The nanobody covered a largely helical surface of a phage gp6-like head-tail connector protein from Lactococcus, where arginines, exposed tyrosines and acidic side chains lay close together. Nothing was measured in the laboratory: structures and outcomes alike came from computational prediction.

Target: MTLEEIKTWVDNKLSAFKLRMRIGSNAEDKNLRQMLTSSATTLIRLTGARDLDDPTLVSLIFDRARYEYNDALDEFVGNYHEEINMLYVQYGLEGDADDNKPETGQE

Starting nanobody: QVQLVESGGGLVRTGGSLRLSCAASGSSLSYLLFKWYRQAPGLQREWIATIRYSGRISYASSVEGRFTGSRENEETVYLYLNNLEPEDTAVYYCEVQNFLREEFYWGQGTQVTVSS

Computed backbone of the complex, before any changes:
């Protein structure tokens, strides 16, 4: 998954993230985009996730960005390790079994 | 539960300065982020500054350079208002958020009036 794809996803998700954080101003948008990009990149690397529309991944990206906004990232992994591991296992199993996207015959 | 007490408002002349304070009390006073807002009569509430759990501060462009936030401790923050102008006249509100529990509380506000 490319950085450009992630940044496009971030642009689409910024409003939803700001609503969750109760941020009504655009003054911090550059920093919020950076925090969402960093969180998406990190969680994709940690889990092997390939679907940015996975609701569990989206929620986890938002949770990490909320911790980063408050300079509390050192507490994030400890509080969310089970969710991170569950995605890691899911995408590991999916890589082994799920090559059957509708347009593929390579199973 | 969290209660907020804002104070430090008052009447000052143009060019004057004030220090506003916001003190939180109650239970679960960890993981607090504070925000300052103001509302002039007939206008929408305007975000002024955010004082994060870490103490890092962001400002609205309308007040950057004139207003300075600070964090005294985990339960108390200040907003220093400098070089005040009549358009700074408003009720100033503090909001506190427990960012871990995603809980939000408002104060009752403190009036700032800047005369010509």
């Amino acid at each position: 998954m490319t950085l450009e794809e992630i940044k496009t996803w971030v642009d689409n998700k910024l409003s939803a993230f700001k609503l969750r954080m109760r941020i009504g101003s655009n003054a911090e948008d550059k920093n919020l985009r950076q925090m969402l990009t960093s969180s998406a990149t990190t969680l994709i690397r940690l889990t092997g996730a390939r679907d940015l529309d996975d609701p569990t991944l989206v929620s986890l990206i938002f949770d990490r960005a909320r911790y980063e906004y408050n300079d509390a990232l050192d507490e994030f992994v400890g509080n969310y390790h089970e969710e991170i591991n569950m995605l890691y296992v899911q995408y590991g199993l999916e890589g082994d079994a799920d090559d059957n996207k509708p347009e593929t015959g390579q199973e | 539960q969290v209660q907020l007490v804002e104070s430090g408002g008052g009447l000052v002349r143009t060019g004057g300065s004030l220090r506003l304070s916001c003190a939180a009390s109650g239970s679960s006073l960890s993981y607090l982020l504070f925000k300052w807002y103001r509302q002039a009569p007939g206008l929408q509430r305007e975000w002024i500054a955010t004082i994060r759990y870490s103490g890092r501060i962001s400002y609205a462009s309308s007040v950057e350079g004139r207003f300075t936030g600070s964090r005294e401790n985990e339960e108390t923050v200040y907003l220093y208002l400098n070089n005040l102008e009549p358009e700074d006249t408003a009720v100033y509100y503090c909001e506190v958020q427990n960012f871990l529990r995603e809980e939000f509380y408002w104060g009752q506000g403190t009036q700032v009036t800047v005369s010509s």

Numbering runs sequentially along each chain and follows no antibody scheme. At the start, the binder's CDR3 faced target Arg20, Arg22 and the helix around Arg66. CDR2 met target Glu28 and Tyr69 to Asp71, while CDR1 reached target Arg22, Tyr69 and Glu75. Each variant was built on and compared with the incumbent, the best design up to that point. All substitutions were in the binder.

## Variant 1

Phe99Asn in CDR3 lowered computed binding. Phe99 had rested against target Asn70 and Ala72, with its backbone hydrogen-bonded to target Arg66. The variant could not be placed reliably, but a small amide probably could not replace the ring's surface.

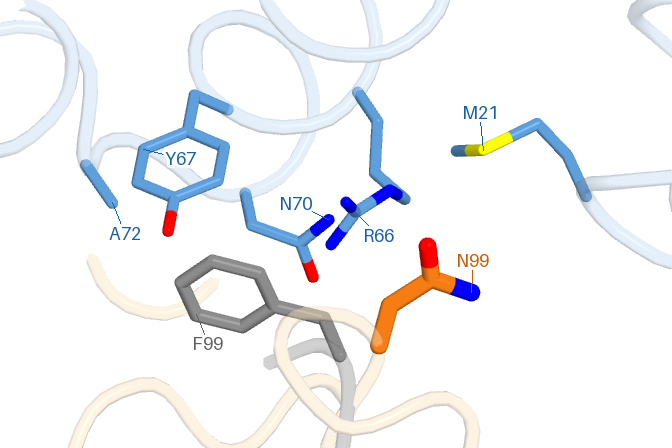
Phe99Asn near target Arg66, Tyr67, Asn70 and Ala72, with the old side chain gray, the new one orange and target residues blue. Dashes in these pictures mark polar contacts in a single prediction; the text goes by what most predictions agree on, which may be fewer bonds.

## Variant 2

Glu102Tyr in CDR3 came out behind in the prediction. The glutamate had formed salt bridges with target Arg20 and Arg66, which neutral tyrosine cannot make. The variant's binding mode was uncertain.

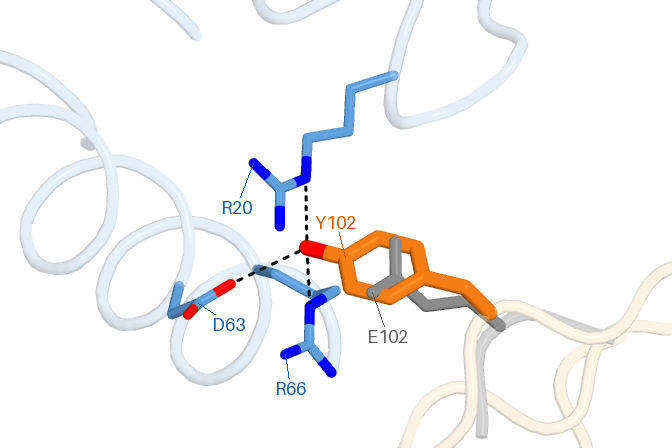
Glu102Tyr near target Arg20, Asp63 and Arg66.

## Variant 3

Phe99Trp was predicted to stabilize the complex and was carried forward. The larger indole kept the phenylalanine's contacts and also reached target Tyr67, while the backbone of binder Leu100 gained a hydrogen bond to target Arg66. This fuller fit apparently outweighed the loss of binder Tyr31's hydrogen bond to target Glu75 and binder Tyr53's contact with target Asn70.

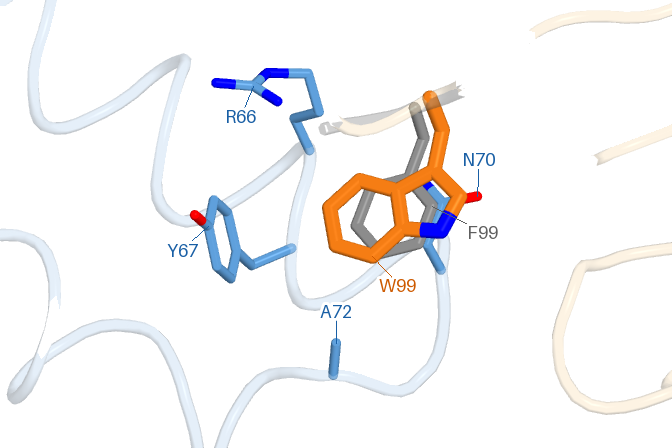
Phe99Trp beside target Arg66, Tyr67, Asn70 and Ala72.

## Variant 4

Lys35Tyr/Leu100Tyr, in CDR1 and CDR3, sent computed binding sharply down. The hydrogen bond from position 35 moved from the backbone of target Arg22 to that of Met21. Tyr100 still lay against target Tyr67 but lacked the backbone bond to Arg66, and binder Leu33 left target Tyr69. The bulky rings may have unsettled the fit, though this variant could not separate their effects.

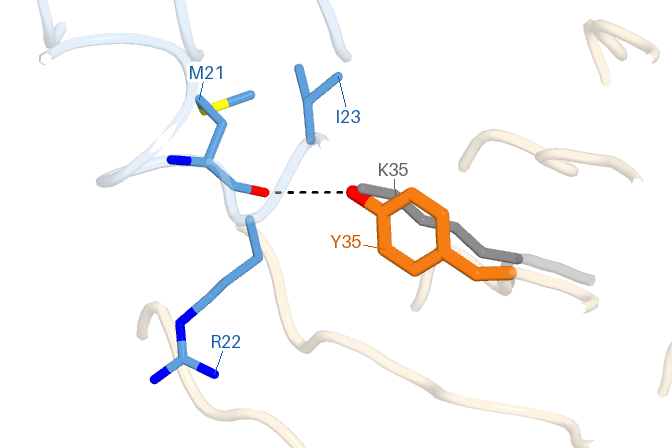
Lys35Tyr beside target Met21, Arg22 and Ile23.

## Variant 5

Glu95Ile/Leu100Phe, both in CDR3, was expected to reduce affinity greatly. In the incumbent, Glu95 only grazed target Arg22, whereas Leu100 engaged target Arg66 and Tyr67. No dependable arrangement emerged for the variant, leaving the cause unresolved.

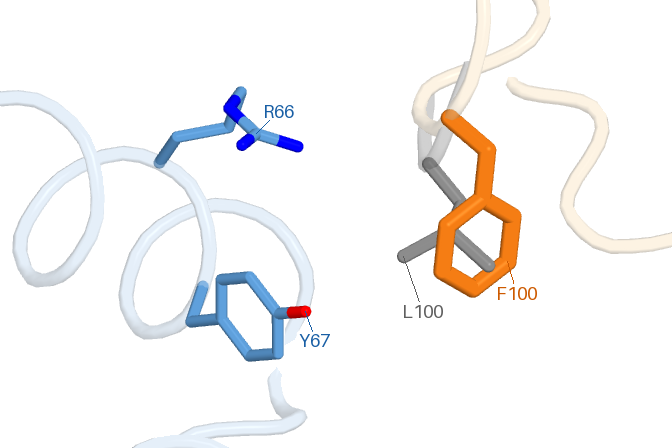
Leu100Phe near target Arg66 and Tyr67, laid onto the earlier design's pose.

## Variant 6

Glu102Thr fell far behind in the prediction, with no trustworthy placement on the target. Threonine is short and uncharged, so, like tyrosine, it could not form salt bridges with target Arg20 and Arg66. Both results pointed to a need for negative charge here.

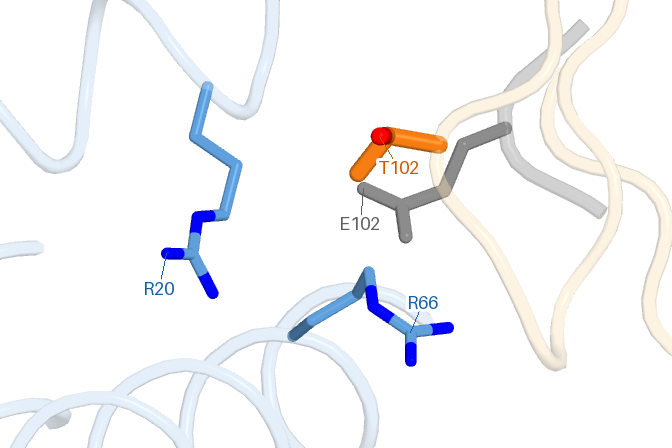
Glu102Thr near target Arg20 and Arg66.

## Variant 7

Trp99Tyr was predicted to destabilize the complex severely. Tyrosine kept the contacts with target Arg66, Asn70 and Ala72 and added a hydrogen bond to Glu75. However, it no longer covered target Tyr67, and binder Leu100 lost its backbone bond to Arg66. The new polar contact seemed a poor substitute for the indole's breadth.

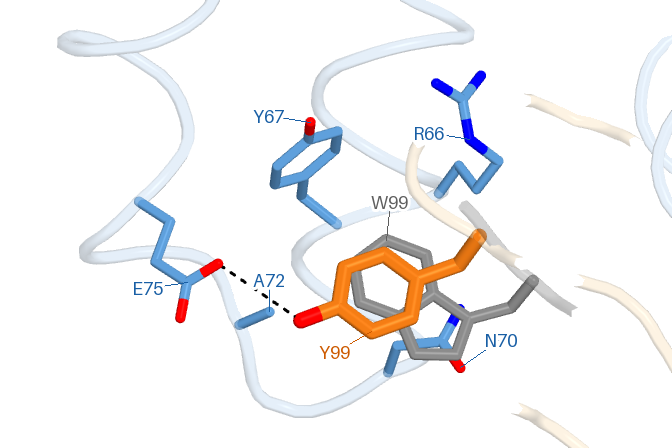
Trp99Tyr among target Arg66, Tyr67, Asn70, Ala72 and Glu75.

## Variant 8

With Lys35Tyr alone, computed binding dropped steeply, and the complex could not be modelled with confidence. A rigid, neutral ring may fit poorly where the flexible lysine had hydrogen-bonded to the backbone of target Arg22. This substitution could by itself account for the result of variant 4.

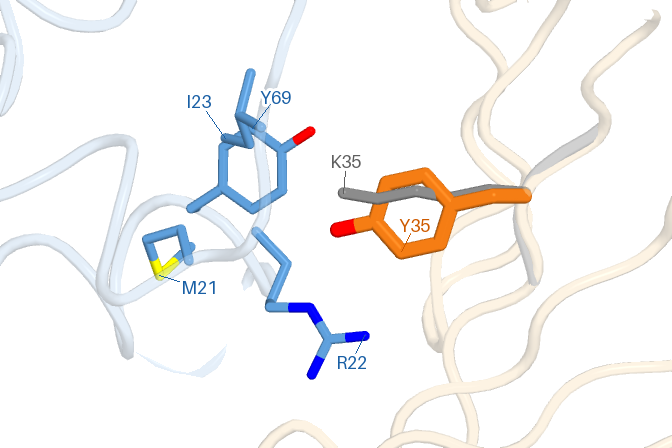
Lys35Tyr near target Met21, Arg22, Ile23 and Tyr69, laid onto the earlier design's pose.

## Variant 9

Leu33Ile in CDR1 was expected to reduce affinity. Leucine had leaned on target Tyr69, whereas its isomer merely brushed target Asn70. Isoleucine apparently gave up a hydrophobic contact without offering a polar one in return.

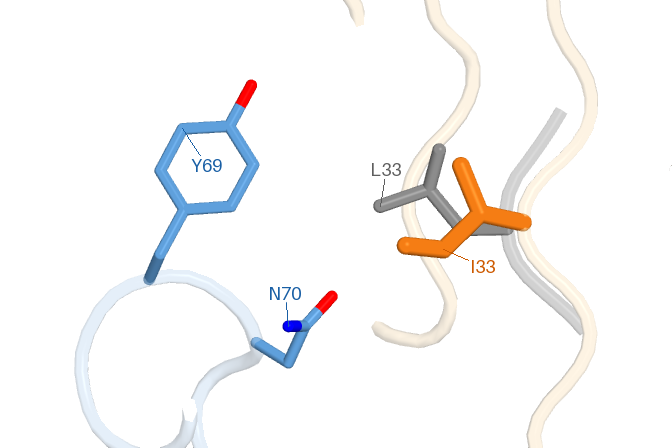
Leu33Ile beside target Tyr69 and Asn70.

## Variant 10

Arg52Ser/Ser54Lys in CDR2 left computed binding essentially unchanged and was not retained. Position 52 exchanged a salt bridge with target Glu28 and packing on Tyr69 for a hydrogen bond to Asp71. Position 54 lost its own hydrogen bond to target Asp71 but stayed against it and formed a salt bridge with Asp74. Gains and losses may have cancelled.

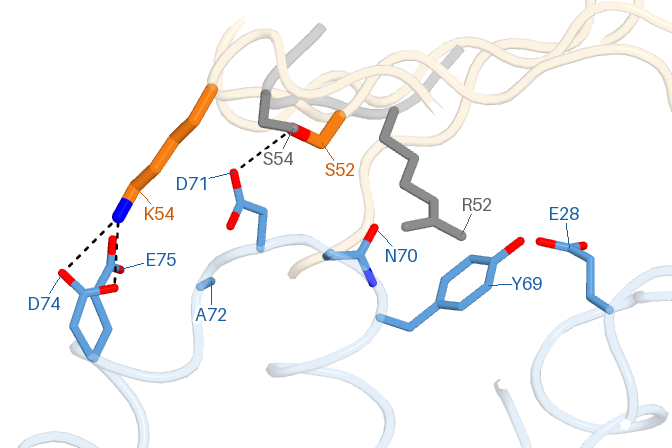
Arg52Ser/Ser54Lys near target Glu28, Tyr69, Asp71 and Asp74.

## Variant 11

Leu33Thr/Phe104Gln, in CDR1 and CDR3, came out ahead in the prediction and became the incumbent. Thr33 left target Tyr69 and hydrogen-bonded to Asn70, which isoleucine could not do. Binder Lys35 now lay against target Tyr69 and hydrogen-bonded to it, while Gln104 rested on target Arg22 as phenylalanine had. The new polar network plausibly helped, but neither substitution could be credited alone.

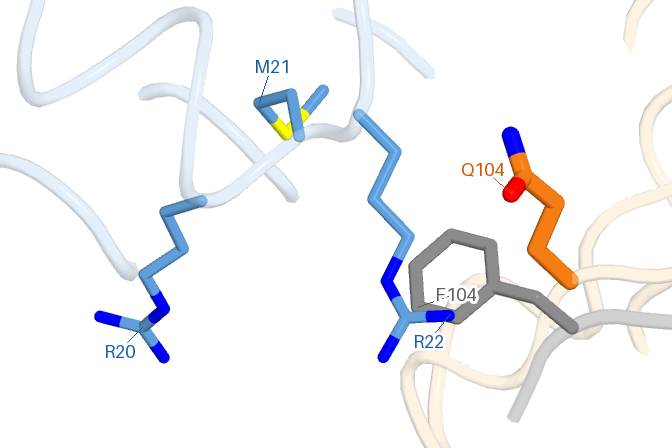
Phe104Gln beside target Arg20, Met21 and Arg22.

## Variant 12

Ser54Arg raised computed binding and was kept. Serine had contacted only target Asp71, whereas arginine hydrogen-bonded to that residue's backbone and formed salt bridges with Asp74 and Glu75. The rest of CDR2 engaged further, with Arg52 meeting target Asn70, and Tyr53 meeting target Ala72 and Glu75. A long, positive side chain appeared well matched to this acidic patch.

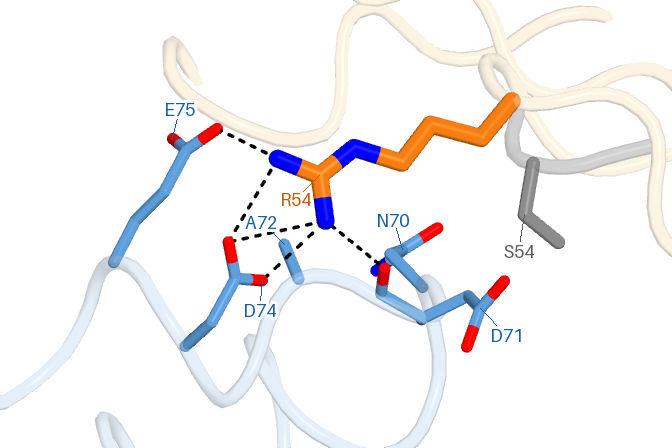
Ser54Arg beside target Asp71, Asp74 and Glu75.

## Variant 13

Arg54Ser/Trp99Phe was predicted to destabilize the complex. Ser54 returned to target Asp71 without the salt bridges to Asp74 and Glu75, and Phe99 fell short of target Tyr67. Each substitution reversed an earlier gain, so both probably contributed.

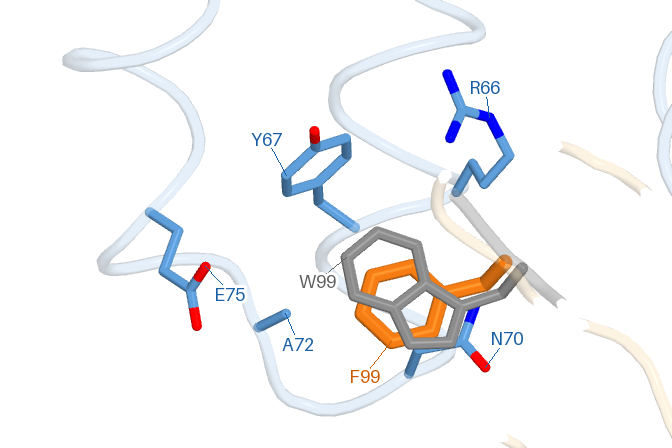
Trp99Phe near target Arg66, Tyr67, Asn70 and Ala72.

## Variant 14

Leu100Phe made no clear difference to computed binding, and leucine was retained. In this incumbent Leu100 only skimmed target Arg66 and Tyr67, and phenylalanine did likewise while also grazing Asn79. This tolerance cast suspicion on Glu95Ile in variant 5, although the background differed.

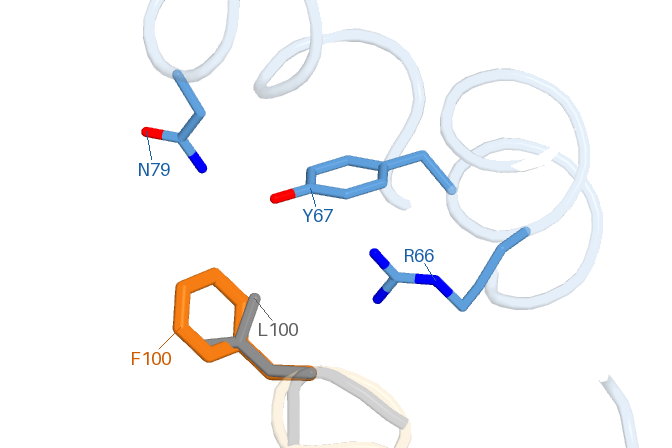
Leu100Phe near target Arg66, Tyr67 and Asn79.

## Variant 15

Trp99Phe/Gln104Phe came out behind in the prediction. Phe99 kept all of tryptophan's partners this time, including target Tyr67, and Phe104 lay against target Met21 as well as Arg22. However, binder Gln97 lost its hydrogen bond to the backbone of target Met21, and the backbone of binder Glu102 lost its bond to target Arg22. Those losses or the smaller ring at 99 may have been responsible.

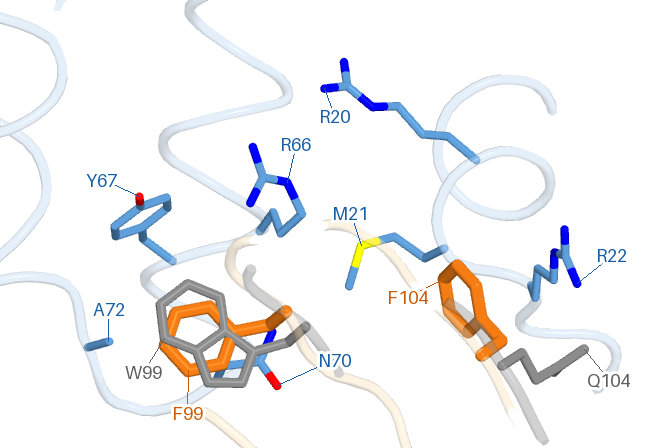
Trp99Phe/Gln104Phe near target Met21, Arg22, Tyr67, Asn70 and Ala72.

## Variant 16

Arg56Thr/Glu95Gln, in CDR2 and CDR3, was expected to reduce affinity. Arg56 had lain against target Asp71 in a salt bridge, but threonine scarcely reached it. Gln95 lost the glutamate's faint contact with target Arg22. The salt bridge was the more visible loss, though either charge might have mattered.

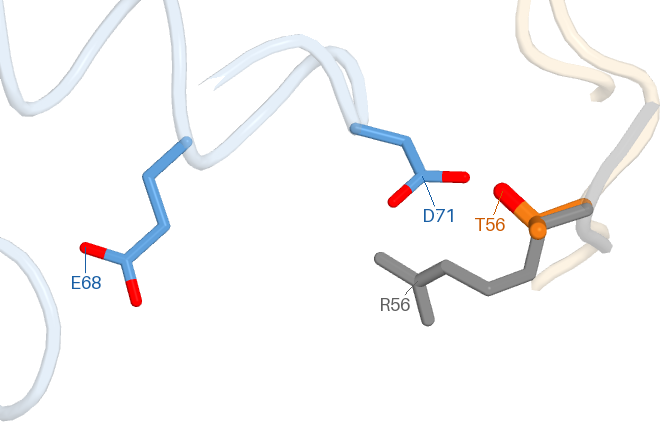
Arg56Thr near target Glu68 and Asp71.

## Variant 17

Thr50Gly/Tyr53Asn in CDR2 lowered computed binding substantially. Gly50 lost threonine's light contacts with target Glu28 and Tyr69. Asn53 only brushed target Asn70 and Asp71, giving up tyrosine's packing on Ala72 and hydrogen bond to Glu75.

The effects spread to CDR1, where Thr33 lost its bond to target Asn70, and Lys35 its polar links to target Glu28 and Tyr69. Binder Arg52 took up target Glu28 and Tyr69, and binder Leu100 regained its backbone bond to target Arg66, but this apparently did not compensate.

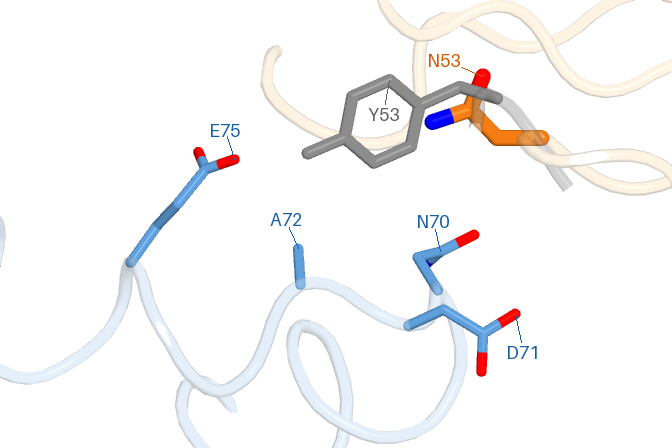
Tyr53Asn near target Asn70, Asp71, Ala72 and Glu75.

## Variant 18

Tyr53Glu/Glu102Asp was predicted to destabilize the complex. Glu53 made no lasting contact and put negative charge near an acidic region of the target. Asp102 kept the backbone bond to target Arg22 but lost the salt bridges with Arg20 and Arg66. This suggested that reach mattered alongside charge at 102, although the substitutions were not tested separately.

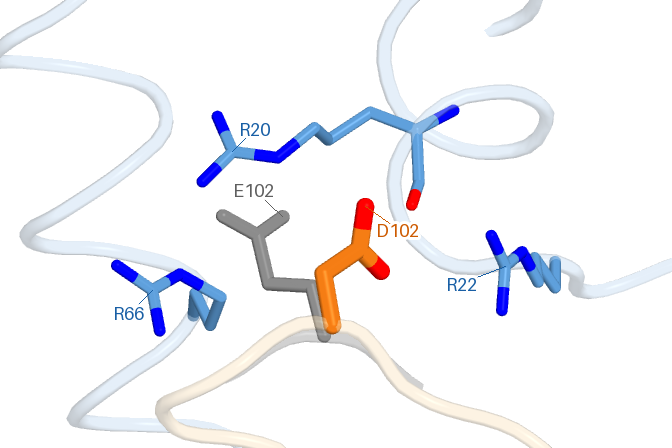
Glu102Asp near target Arg20, Arg22 and Arg66.

## Variant 19

Trp99Thr was expected to reduce affinity greatly. Threonine kept the backbone bond to target Arg66 and the contact with Asn70, but reached neither Tyr67 nor Ala72. Binder Leu100 settled against target Tyr67, while binder Lys35 lost its packing on target Tyr69 and binder Glu102 its backbone bond to target Arg22. The indole thus seemed to steady contacts beyond its own.

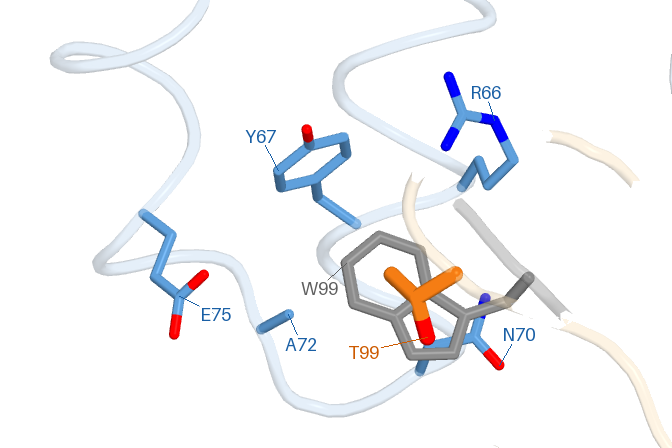
Trp99Thr near target Arg66, Tyr67, Asn70 and Ala72.

## What the predictions favored

The best design was variant 12, carrying Leu33Thr/Ser54Arg/Phe99Trp/Phe104Gln. It came out far ahead of the start in the prediction, and its interface was modelled with confidence.

Final nanobody: QVQLVESGGGLVRTGGSLRLSCAASGSSLSYLTFKWYRQAPGLQREWIATIRYRGRISYASSVEGRFTGSRENEETVYLYLNNLEPEDTAVYYCEVQNWLREEQYWGQGTQVTVSS

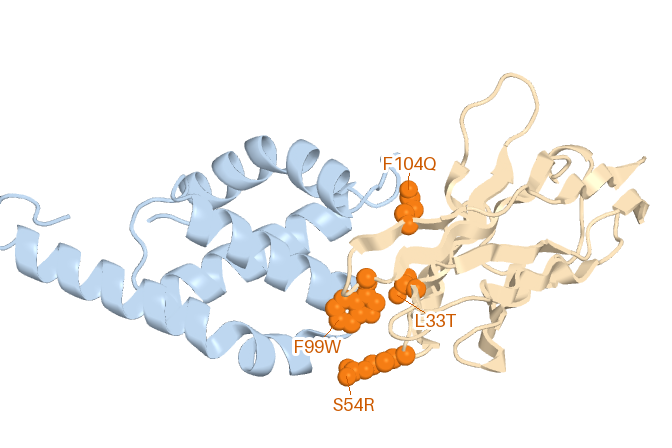
The final complex, with the target pale blue, the binder pale orange and the side chains that differ from the start as orange spheres.

The predictions favored a broad aromatic side chain at binder position 99, with tryptophan best at covering target Tyr67, Asn70 and Ala72. On either side, they favored complementary charges with enough reach: binder Glu102 for target Arg20 and Arg66, and binder Arg54 and probably Arg56 for target Asp71, Asp74 and Glu75.

Binder Lys35 linked target Glu28 and Tyr69, and binder Tyr53 met target Ala72 and Glu75. The polar binder residues Thr33 and Gln104, facing target Asn70 and Arg22, were favored as a pair. Position 100 accepted either leucine or phenylalanine in the final background.

The predictions argued against smaller side chains at 99, even tyrosine, and against a neutral residue at 102, tyrosine at 35 or isoleucine at 33. On the weaker evidence of paired substitutions, they also disfavored shortening Glu102, replacing Tyr53 or removing the charge at 95.